The target is a hydrolase from Solibacillus.

Target sequence: MGSRIMHAIIAYKVAEALNIQDQATFIIGGIAADAAIMAKDASHFYSGELQRFTRTINYEAFYKKYKNEVSKNYINGYYVHLIADDLWLQGFFIPWLKNRLEAKPELLNVYHNDFKILNAQLVEHYHLNEQLSALLKEPFEICYLQEVSHEEVTAFIPSILSDLQYDTEILKIPLTVFTMEQIVGYIETSIEKSILLLKQSSKNNLSIQKGY

Starting minibinder: MSLEFLFEFAYDDEEKKILRLLLKALAEYLKDHGGRITRESILSFIEKALERFKEEFPNPSERRKRIFYRFLINITAYLKEKMREQERRRRRR

The two are predicted to dock like this:
Amino acid sequence: MGSRIMHAIIAYKVAEALNIQDQATFIIGGIAADAAIMAKDASHFYSGELQRFTRTINYEAFYKKYKNEVSKNYINGYYVHLIADDLWLQGFFIPWLKNRLEAKPELLNVYHNDFKILNAQLVEHYHLNEQLSALLKEPFEICYLQEVSHEEVTAFIPSILSDLQYDTEILKIPLTVFTMEQIVGYIETSIEKSILLLKQSSKNNLSIQKGY
Amino acid sequence: MSLEFLFEFAYDDEEKKILRLLLKALAEYLKDHGGRITRESILSFIEKALERFKEEFPNPSERRKRIFYRFLINITAYLKEKMREQERRRRRR
Repeated sequence: MGSRIMHAIIAYKVAEALNIQDQATFIIGGIAADAAIMAKDASHFYSGELQRFTRTINYEAFYKKYKNEVSKNYINGYYVHLIADDLWLQGFFIPWLKNRLEAKPELLNVYHNDFKILNAQLVEHYHLNEQLSALLKEPFEICYLQEVSHEEVTAFIPSILSDLQYDTEILKIPLTVFTMEQIVGYIETSIEKSILLLKQSSKNNLSIQKGY
Repeated sequence: MSLEFLFEFAYDDEEKKILRLLLKALAEYLKDHGGRITRESILSFIEKALERFKEEFPNPSERRKRIFYRFLINITAYLKEKMREQERRRRRR
């Protein structure tokens, strides 16, 4: 899936575009699914199997389950996370993974190293280091989710703050698996689809039809 | 980057059909807006693209959805870059 920094960037840009007042809560919602330790499949609302290339993320089931909770910004941020992860699976990872692994099997080992490089490059590309660092330290309002606890979310925040403290020498390291153009395309599509679905949800109670 | 190169990544008839659906939706949308690209127009394009996909494929297979989103990601990236280019040219004037 995309990195926790990619999710923070997506959540920030969606909150900015929608003029969300409590950006800190929205961004915490946008990273919360990755904070789950005990129930990671449940926190991502997975169905299907990755090995059979049938895996999907049912973000509409999440939204139906929690849309009436009092912490709207937390729930909407979480929804954005799930939308972005499903886009990663459907439009990027699944159609691409097989060919890359067949061509260069060791790429699984370097896959996660590229995320560390990307985290720094993306934060610089969007000019968001100071803003994300500040917002992740602000008070936030979360609510009970069966799939991820308050304690898990709170314990996860220092790891994201640590990702923002990269050595500037990492900006010189070339990517192996990804390109910046591919990832920026993914991020921008995630932002725009999230904005569209959030606007439709505020106007329409039949959100199940949005699962396309 | 030109959108025509996307046909080099449409390898079978189904992929080409889905890409043509998207490019038709884009062409109609740009014509209706005089070629001006804004965030709101990109959102309208995405909404129209989803609507046309549902009309053409009411119960799409997982494979059809993956093809659709693969191309949608690339077209959205193209539109965002064109929006930035239009803003840069407007500011230089």

All structures and binding outcomes here come from computer prediction, and none is measured.

## Trial 1

Problem: The starting design is the first reference. Its Glu40 forms a salt bridge with target Lys199, Phe57 grazes target Tyr212, and Arg66 hydrogen-bonds to the target's Phe53 backbone while packing against Gln90 and Ile94. What follows from Glu40 to Arg, Phe57 to Ile and Arg66 to Leu?

Solution: The variant scores far below the reference and has no reliable pose. Leucine cannot make arginine's hydrogen bond, and Arg40 could repel target Lys199, but no substitution can be blamed individually.

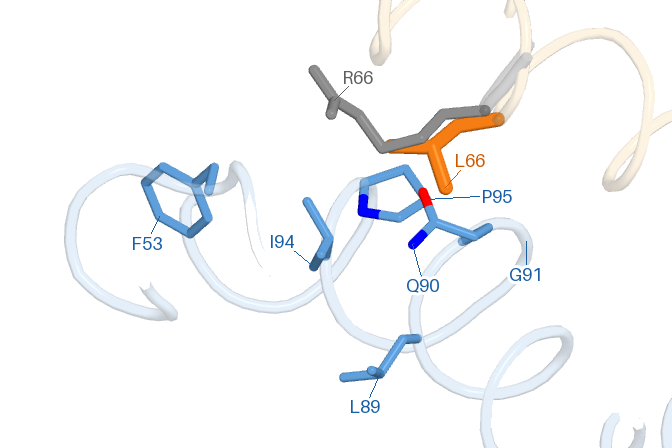
Arg66 to Leu, laid onto the earlier pose near target Phe53, Gln90 and Ile94, with the old side chain gray, the new one orange and target residues blue. The close-ups each come from a single predicted structure, whose polar contacts are dashed; the description keeps to bonds found in a majority of the models.

## Trial 2

Problem: Binder Phe53 rests against target Tyr212, Arg66 holds the target's Phe53 backbone, and Lys80 forms salt bridges with target Glu188 and Glu192. How do Phe53 to Trp, Arg66 to Lys and Lys80 to Arg fare?

Solution: This is a poorer predicted binder, and its placement is uncertain. Every charge is preserved, so side-chain shape or hydrogen-bond geometry may matter.

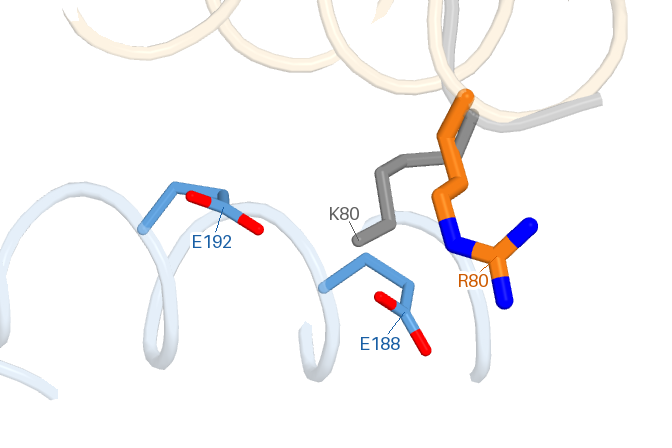
Lys80 to Arg, laid onto the earlier pose beside target Glu188 and Glu192.

## Trial 3

Problem: What does Glu40 to Tyr do alone, given that the glutamate pairs with target Lys199?

Solution: It scores about level with the reference and is not kept. Tyr40 finds no lasting partner, while binder Ile73, Thr76 and Arg84 gain contacts with target Tyr186, Glu188 and His125, respectively. The salt bridge appears dispensable.

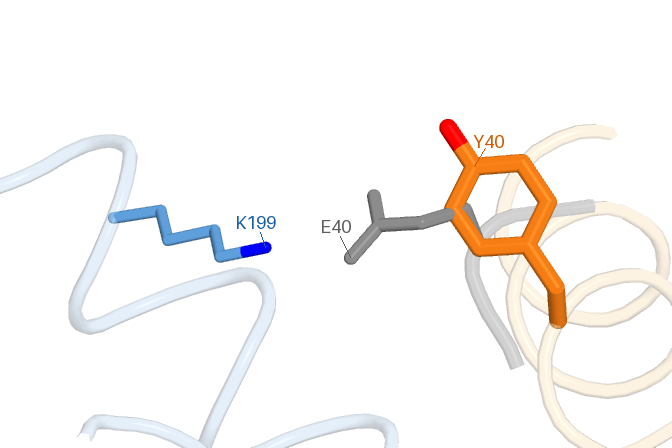
Glu40 to Tyr beside target Lys199.

## Trial 4

Problem: Binder Ile42 and Leu50 just brush target Glu192 and Leu196, respectively, and Thr76 packs against target Thr189. What comes of Ile42 to Leu, Leu50 to Phe and Thr76 to Ser?

Solution: The variant scores below the reference, with no dependable pose. Losing threonine's methyl group could loosen the packing, though either other substitution might contribute.

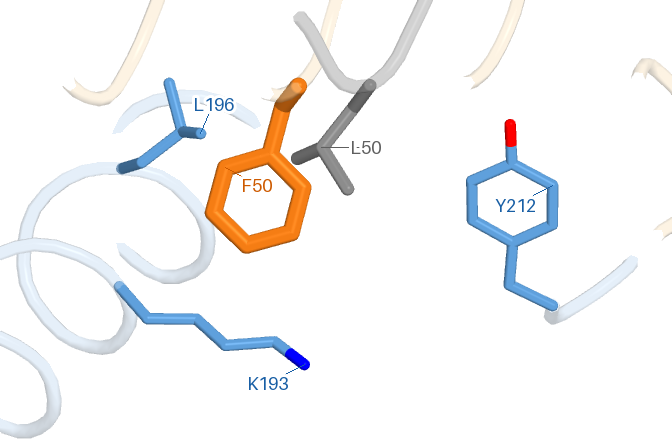
Leu50 to Phe near target Lys193, Leu196 and Tyr212.

## Trial 5

Problem: Phe57, in a binder loop, lies at the edge of target Tyr212. Does Phe57 to Leu matter?

Solution: Predicted binding is essentially unchanged, and the reference stays. The backbones of binder Leu57 and Asn59 hydrogen-bond to target Tyr212, and binder Lys54 meets target Gln209. The aromatic ring seems unnecessary here.

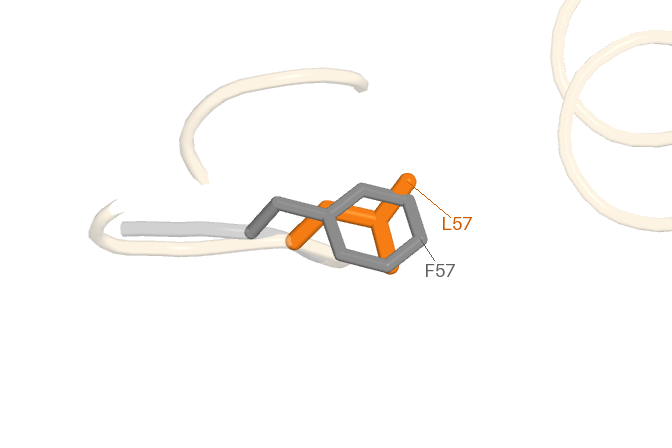
Phe57 to Leu, with the old binder laid onto the new pose and no target residue near enough to draw.

## Trial 6

Problem: Binder Thr76 sits against target Thr189. What is the effect of Thr76 to Ala alone?

Solution: The result is a much poorer predicted binder that cannot be placed with confidence. Alanine and the earlier serine both lack threonine's branch, which probably helps fill the space against the target helix.

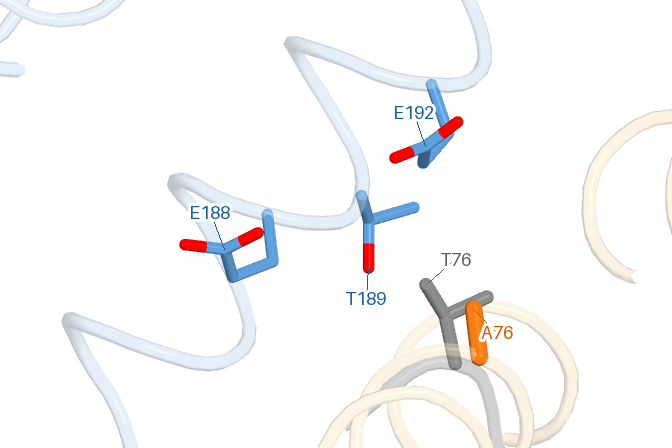
Thr76 to Ala, laid onto the earlier pose near target Glu188, Thr189 and Glu192.

## Trial 7

Problem: Binder Ile73 packs against target Gly91, Gly185 and Thr189. How does Ile73 to His compare?

Solution: It scores far below the reference, and no clear pose emerges. Glycines have no side chain and leave room for a partner's, but a flat, polar ring probably fits this space less well than isoleucine.

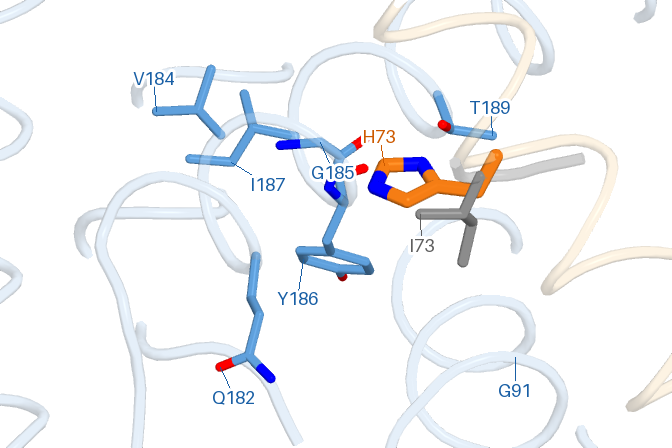
Ile73 to His, laid onto the earlier pose near target Gly91, Gly185 and Thr189.

## Trial 8

Problem: Binder Lys54 leans on target Tyr212, Arg66 contacts target Phe53, Gln90 and Ile94, and Leu72 skims target Thr189. What happens with Lys54 to Glu, Arg66 to Lys and Leu72 to Ile?

Solution: The design is a far poorer predicted binder, with an unresolved pose. Lys66 also appears in trial 2, which casts suspicion on it, but it is never tested alone.

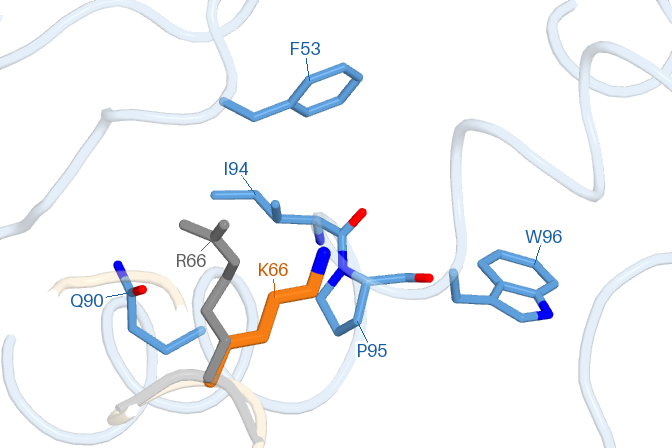
Arg66 to Lys, laid onto the earlier pose near target Phe53, Gln90, Ile94 and Pro95.

## Trial 9

Problem: Binder Glu47 touches target Leu196 and hydrogen-bonds to Gln200. Binder Tyr69 packs against target Leu87, Lys193 and Tyr212, hydrogen-bonding to Lys193 and the Tyr212 backbone. Where do Glu47 to Leu and Tyr69 to Ser lead?

Solution: The pair scores well below the reference, leaving no trustworthy pose. Serine likely lacks the reach for tyrosine's contacts, and leucine cannot replace glutamate's hydrogen bond.

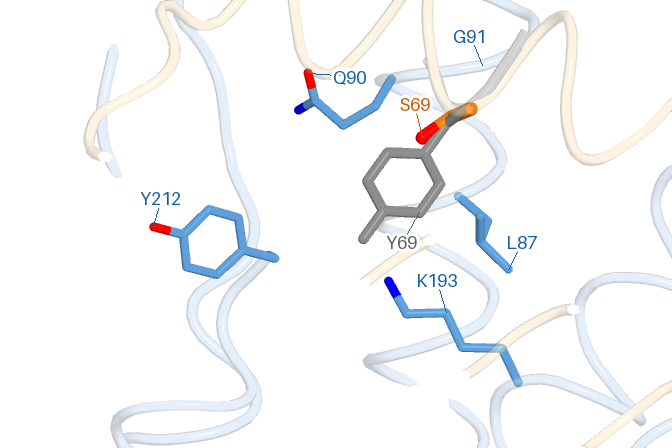
Tyr69 to Ser, laid onto the earlier pose near target Leu87, Lys193 and Tyr212.

## Trial 10

Problem: Ile73 to Val shortens the side chain facing target Gly91, Gly185 and Thr189 by one carbon. How does the design respond?

Solution: It becomes a much poorer predicted binder, without a settled pose. Together with the histidine result, this suggests that the site needs enough reach as well as a nonpolar surface.

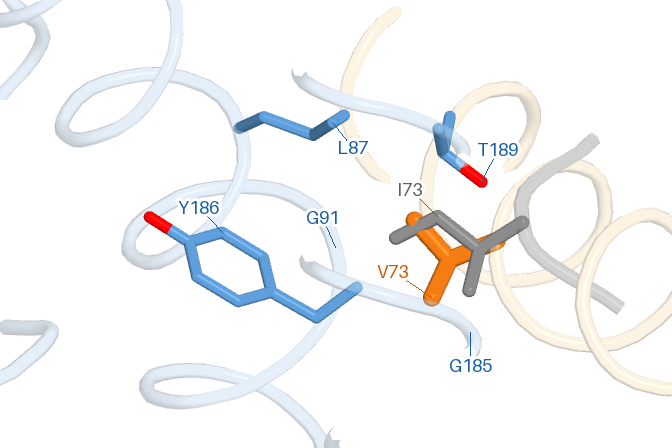
Ile73 to Val among target Gly91, Gly185, Tyr186 and Thr189.

## Trial 11

Problem: Binder Glu62 only grazes target Thr56 and Gln90, and Tyr78 has no consistent target contact. What do Glu62 to His and Tyr78 to Ala bring?

Solution: The variant scores above the reference and replaces it. His62 packs against Thr54 in a target loop, while Ala78 still has no steady partner. The new packing may explain the gain, but an indirect effect of Ala78 is possible.

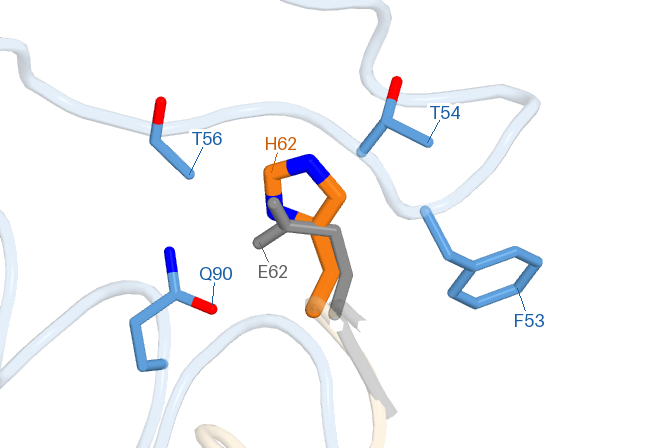
Glu62 to His near target Phe53, Thr54, Thr56 and Gln90.

## Trial 12

Problem: Binder Phe53 lies against target Tyr212, Ala77 brushes target Glu181 and Gly185, and Glu81 has no steady partner. How do Phe53 to Tyr, Ala77 to Gly and Glu81 to Lys perform?

Solution: They give a better predicted binder, and all are carried forward. Lys81 forms a salt bridge with target Glu181, a plausible but unisolated source of the gain. Gly77 remains marginal. Binder Tyr53, Pro58, Pro60 and Tyr69 lose contacts with target Tyr212, suggesting that this terminal residue is optional.

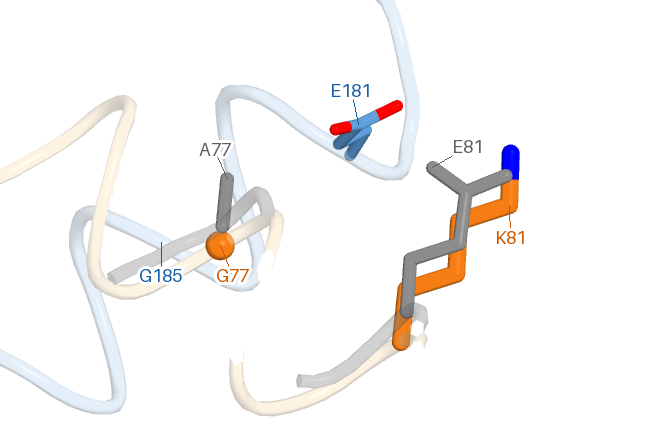
Ala77 to Gly and Glu81 to Lys beside target Glu181 and Gly185.

## Trial 13

Problem: Binder Lys65 makes no persistent contact, and Leu72 now packs against target Thr189. What results from Lys65 to Arg and Leu72 to Tyr?

Solution: The design scores far below the reference, and its pose is undetermined. Tyrosine may crowd the target helix, although Arg65 cannot be excluded.

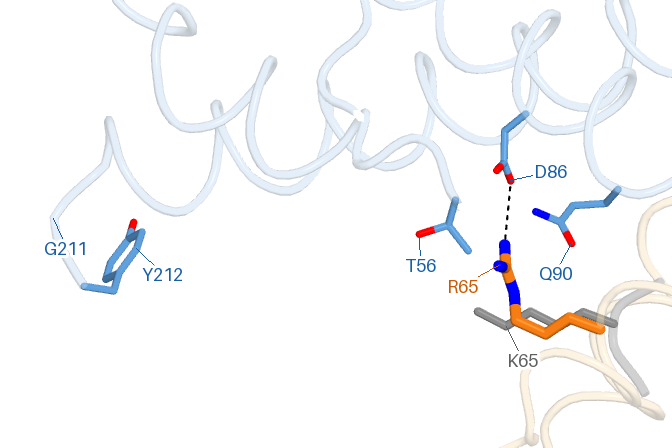
Lys65 to Arg near target Thr56, Asp86 and Gln90.

## Trial 14

Problem: Binder His62 touches target Thr54, while Tyr69 packs against target Leu87 and hydrogen-bonds to Lys193. What is the effect of His62 to Arg and Tyr69 to Met?

Solution: This is a far poorer predicted binder. Both new residues keep the packing partners, and binder Ile73 also reaches target Leu87. However, the Lys193 hydrogen bond disappears, as does binder Arg84's packing against target His125. As with serine, losing tyrosine's ring and hydroxyl may be costly, though neither trial isolates position 69.

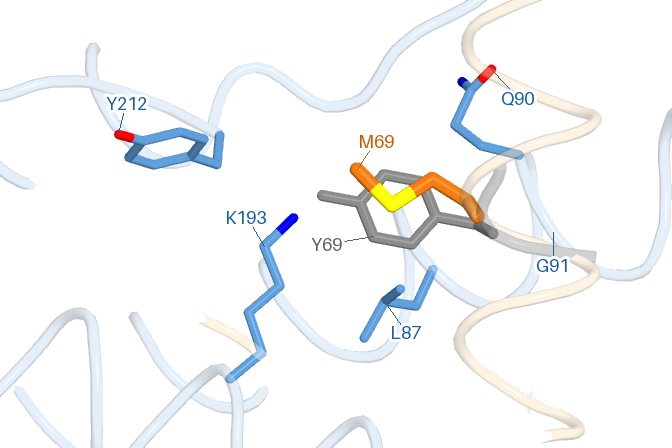
Tyr69 to Met near target Leu87, Gln90 and Lys193.

## Trial 15

Problem: Binder Leu43 lies against target Glu192. What does Leu43 to Arg do?

Solution: It scores far above the reference and takes its place. Arg43 keeps the packing and adds a salt bridge with Glu192, so matching this acidic residue's charge likely drives the gain. Elsewhere, binder Leu50 and Thr76 gain packing against target Lys193 and Gly185, respectively, while contacts with target Leu196, Pro95 and Glu188 are lost.

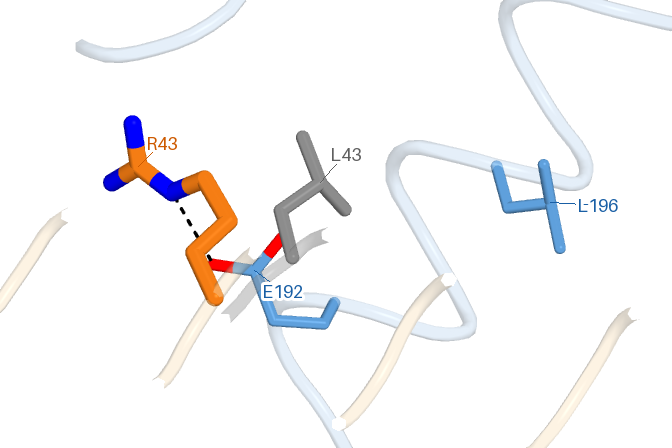
Leu43 to Arg beside target Glu192 and Leu196.

## Trial 16

Problem: Binder Glu47 sits near the similarly charged target Glu192, and Ile73 packs against target Gly185, Tyr186 and Thr189. How do Glu47 to Asp and Ile73 to Leu compare?

Solution: The pair scores far below the reference. Asp47 remains close to the same negative charge. Leu73 keeps target Tyr186 and Thr189 but trades Gly185 for Gly91 and Phe92. Despite some new contacts elsewhere, binder Lys80, Lys81 and Arg84 lose their holds on target Glu188, Glu181 and His125. Leucine's different branching may shift the helix, though Asp47 could share responsibility.

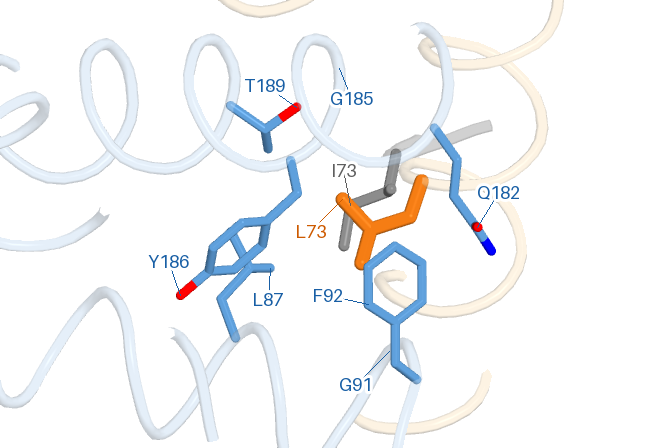
Ile73 to Leu among target Gly91, Phe92, Gly185, Tyr186 and Thr189.

## Trial 17

Problem: Binder Arg66 hydrogen-bonds to the target's Phe53 backbone and packs against Gln90 and Ile94. Binder Lys80 lies along target Val184 and Glu188, forming a salt bridge with the latter. What follows from Arg66 to His and Lys80 to Met?

Solution: The variant is a better predicted binder and becomes the reference. His66 packs against target Phe53, Gln90, Ile94 and Pro95 and hydrogen-bonds to Gln90. Met80 keeps lysine's packing without the charge. Binder Tyr69 and Arg70 gain contacts with target Gln90 and Pro95, while binder Lys65 loses Asp86 and Gln90. A compact polar ring may suit position 66 better than leucine or lysine, but the credit cannot be separated from Met80.

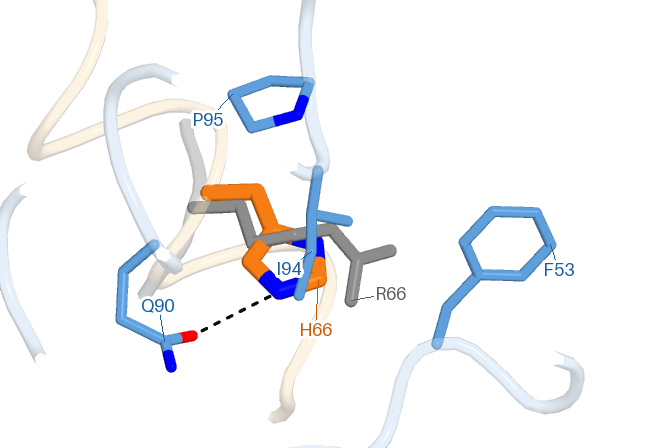
Arg66 to His among target Phe53, Gln90, Ile94 and Pro95.

## What the predictions favor

The design from trial 17 is the best overall. It scores far above the start and has a confidently predicted interface.

Final sequence: MSLEFLFEFAYDDEEKKILRLLLKALAEYLKDHGGRITRESIRSFIEKALERYKEEFPNPSHRRKHIFYRFLINITGALMKKMREQERRRRRR

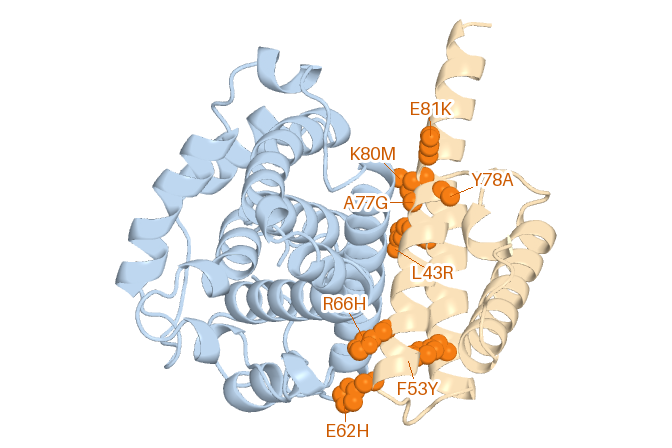
The final complex, with the target pale blue, the binder pale orange and side chains that differ from the start as orange spheres.

The binder's second and third helices carry the interface. At its center, the predictions favor branched side chains of closely matched size: Ile73 against target Gly91, Gly185, Tyr186 and Thr189, with Thr76 alongside. Binder Tyr69 adds a ring and hydroxyl against target Leu87, Gln90 and Lys193, while Ile46, Leu50, Leu72 and Met80 supply nonpolar packing.

The target's acidic helix is modelled with positive partners: binder Arg43 for Glu192, Arg39 for Glu188 and Lys81 for Glu181. Arg43 has the clearest support, since it is tested alone. Binder His62 and His66 cover target Thr54 and the patch from Gln90 to Pro95, and Arg84 holds target His125. Contacts with target Lys199 and Tyr212 appear expendable.

The predictions argue against histidine or valine at binder position 73 and alanine at 76. On weaker evidence from combined substitutions, they also disfavor leucine at 73, leucine or lysine at 66, tyrosine at 72, and giving up Tyr69.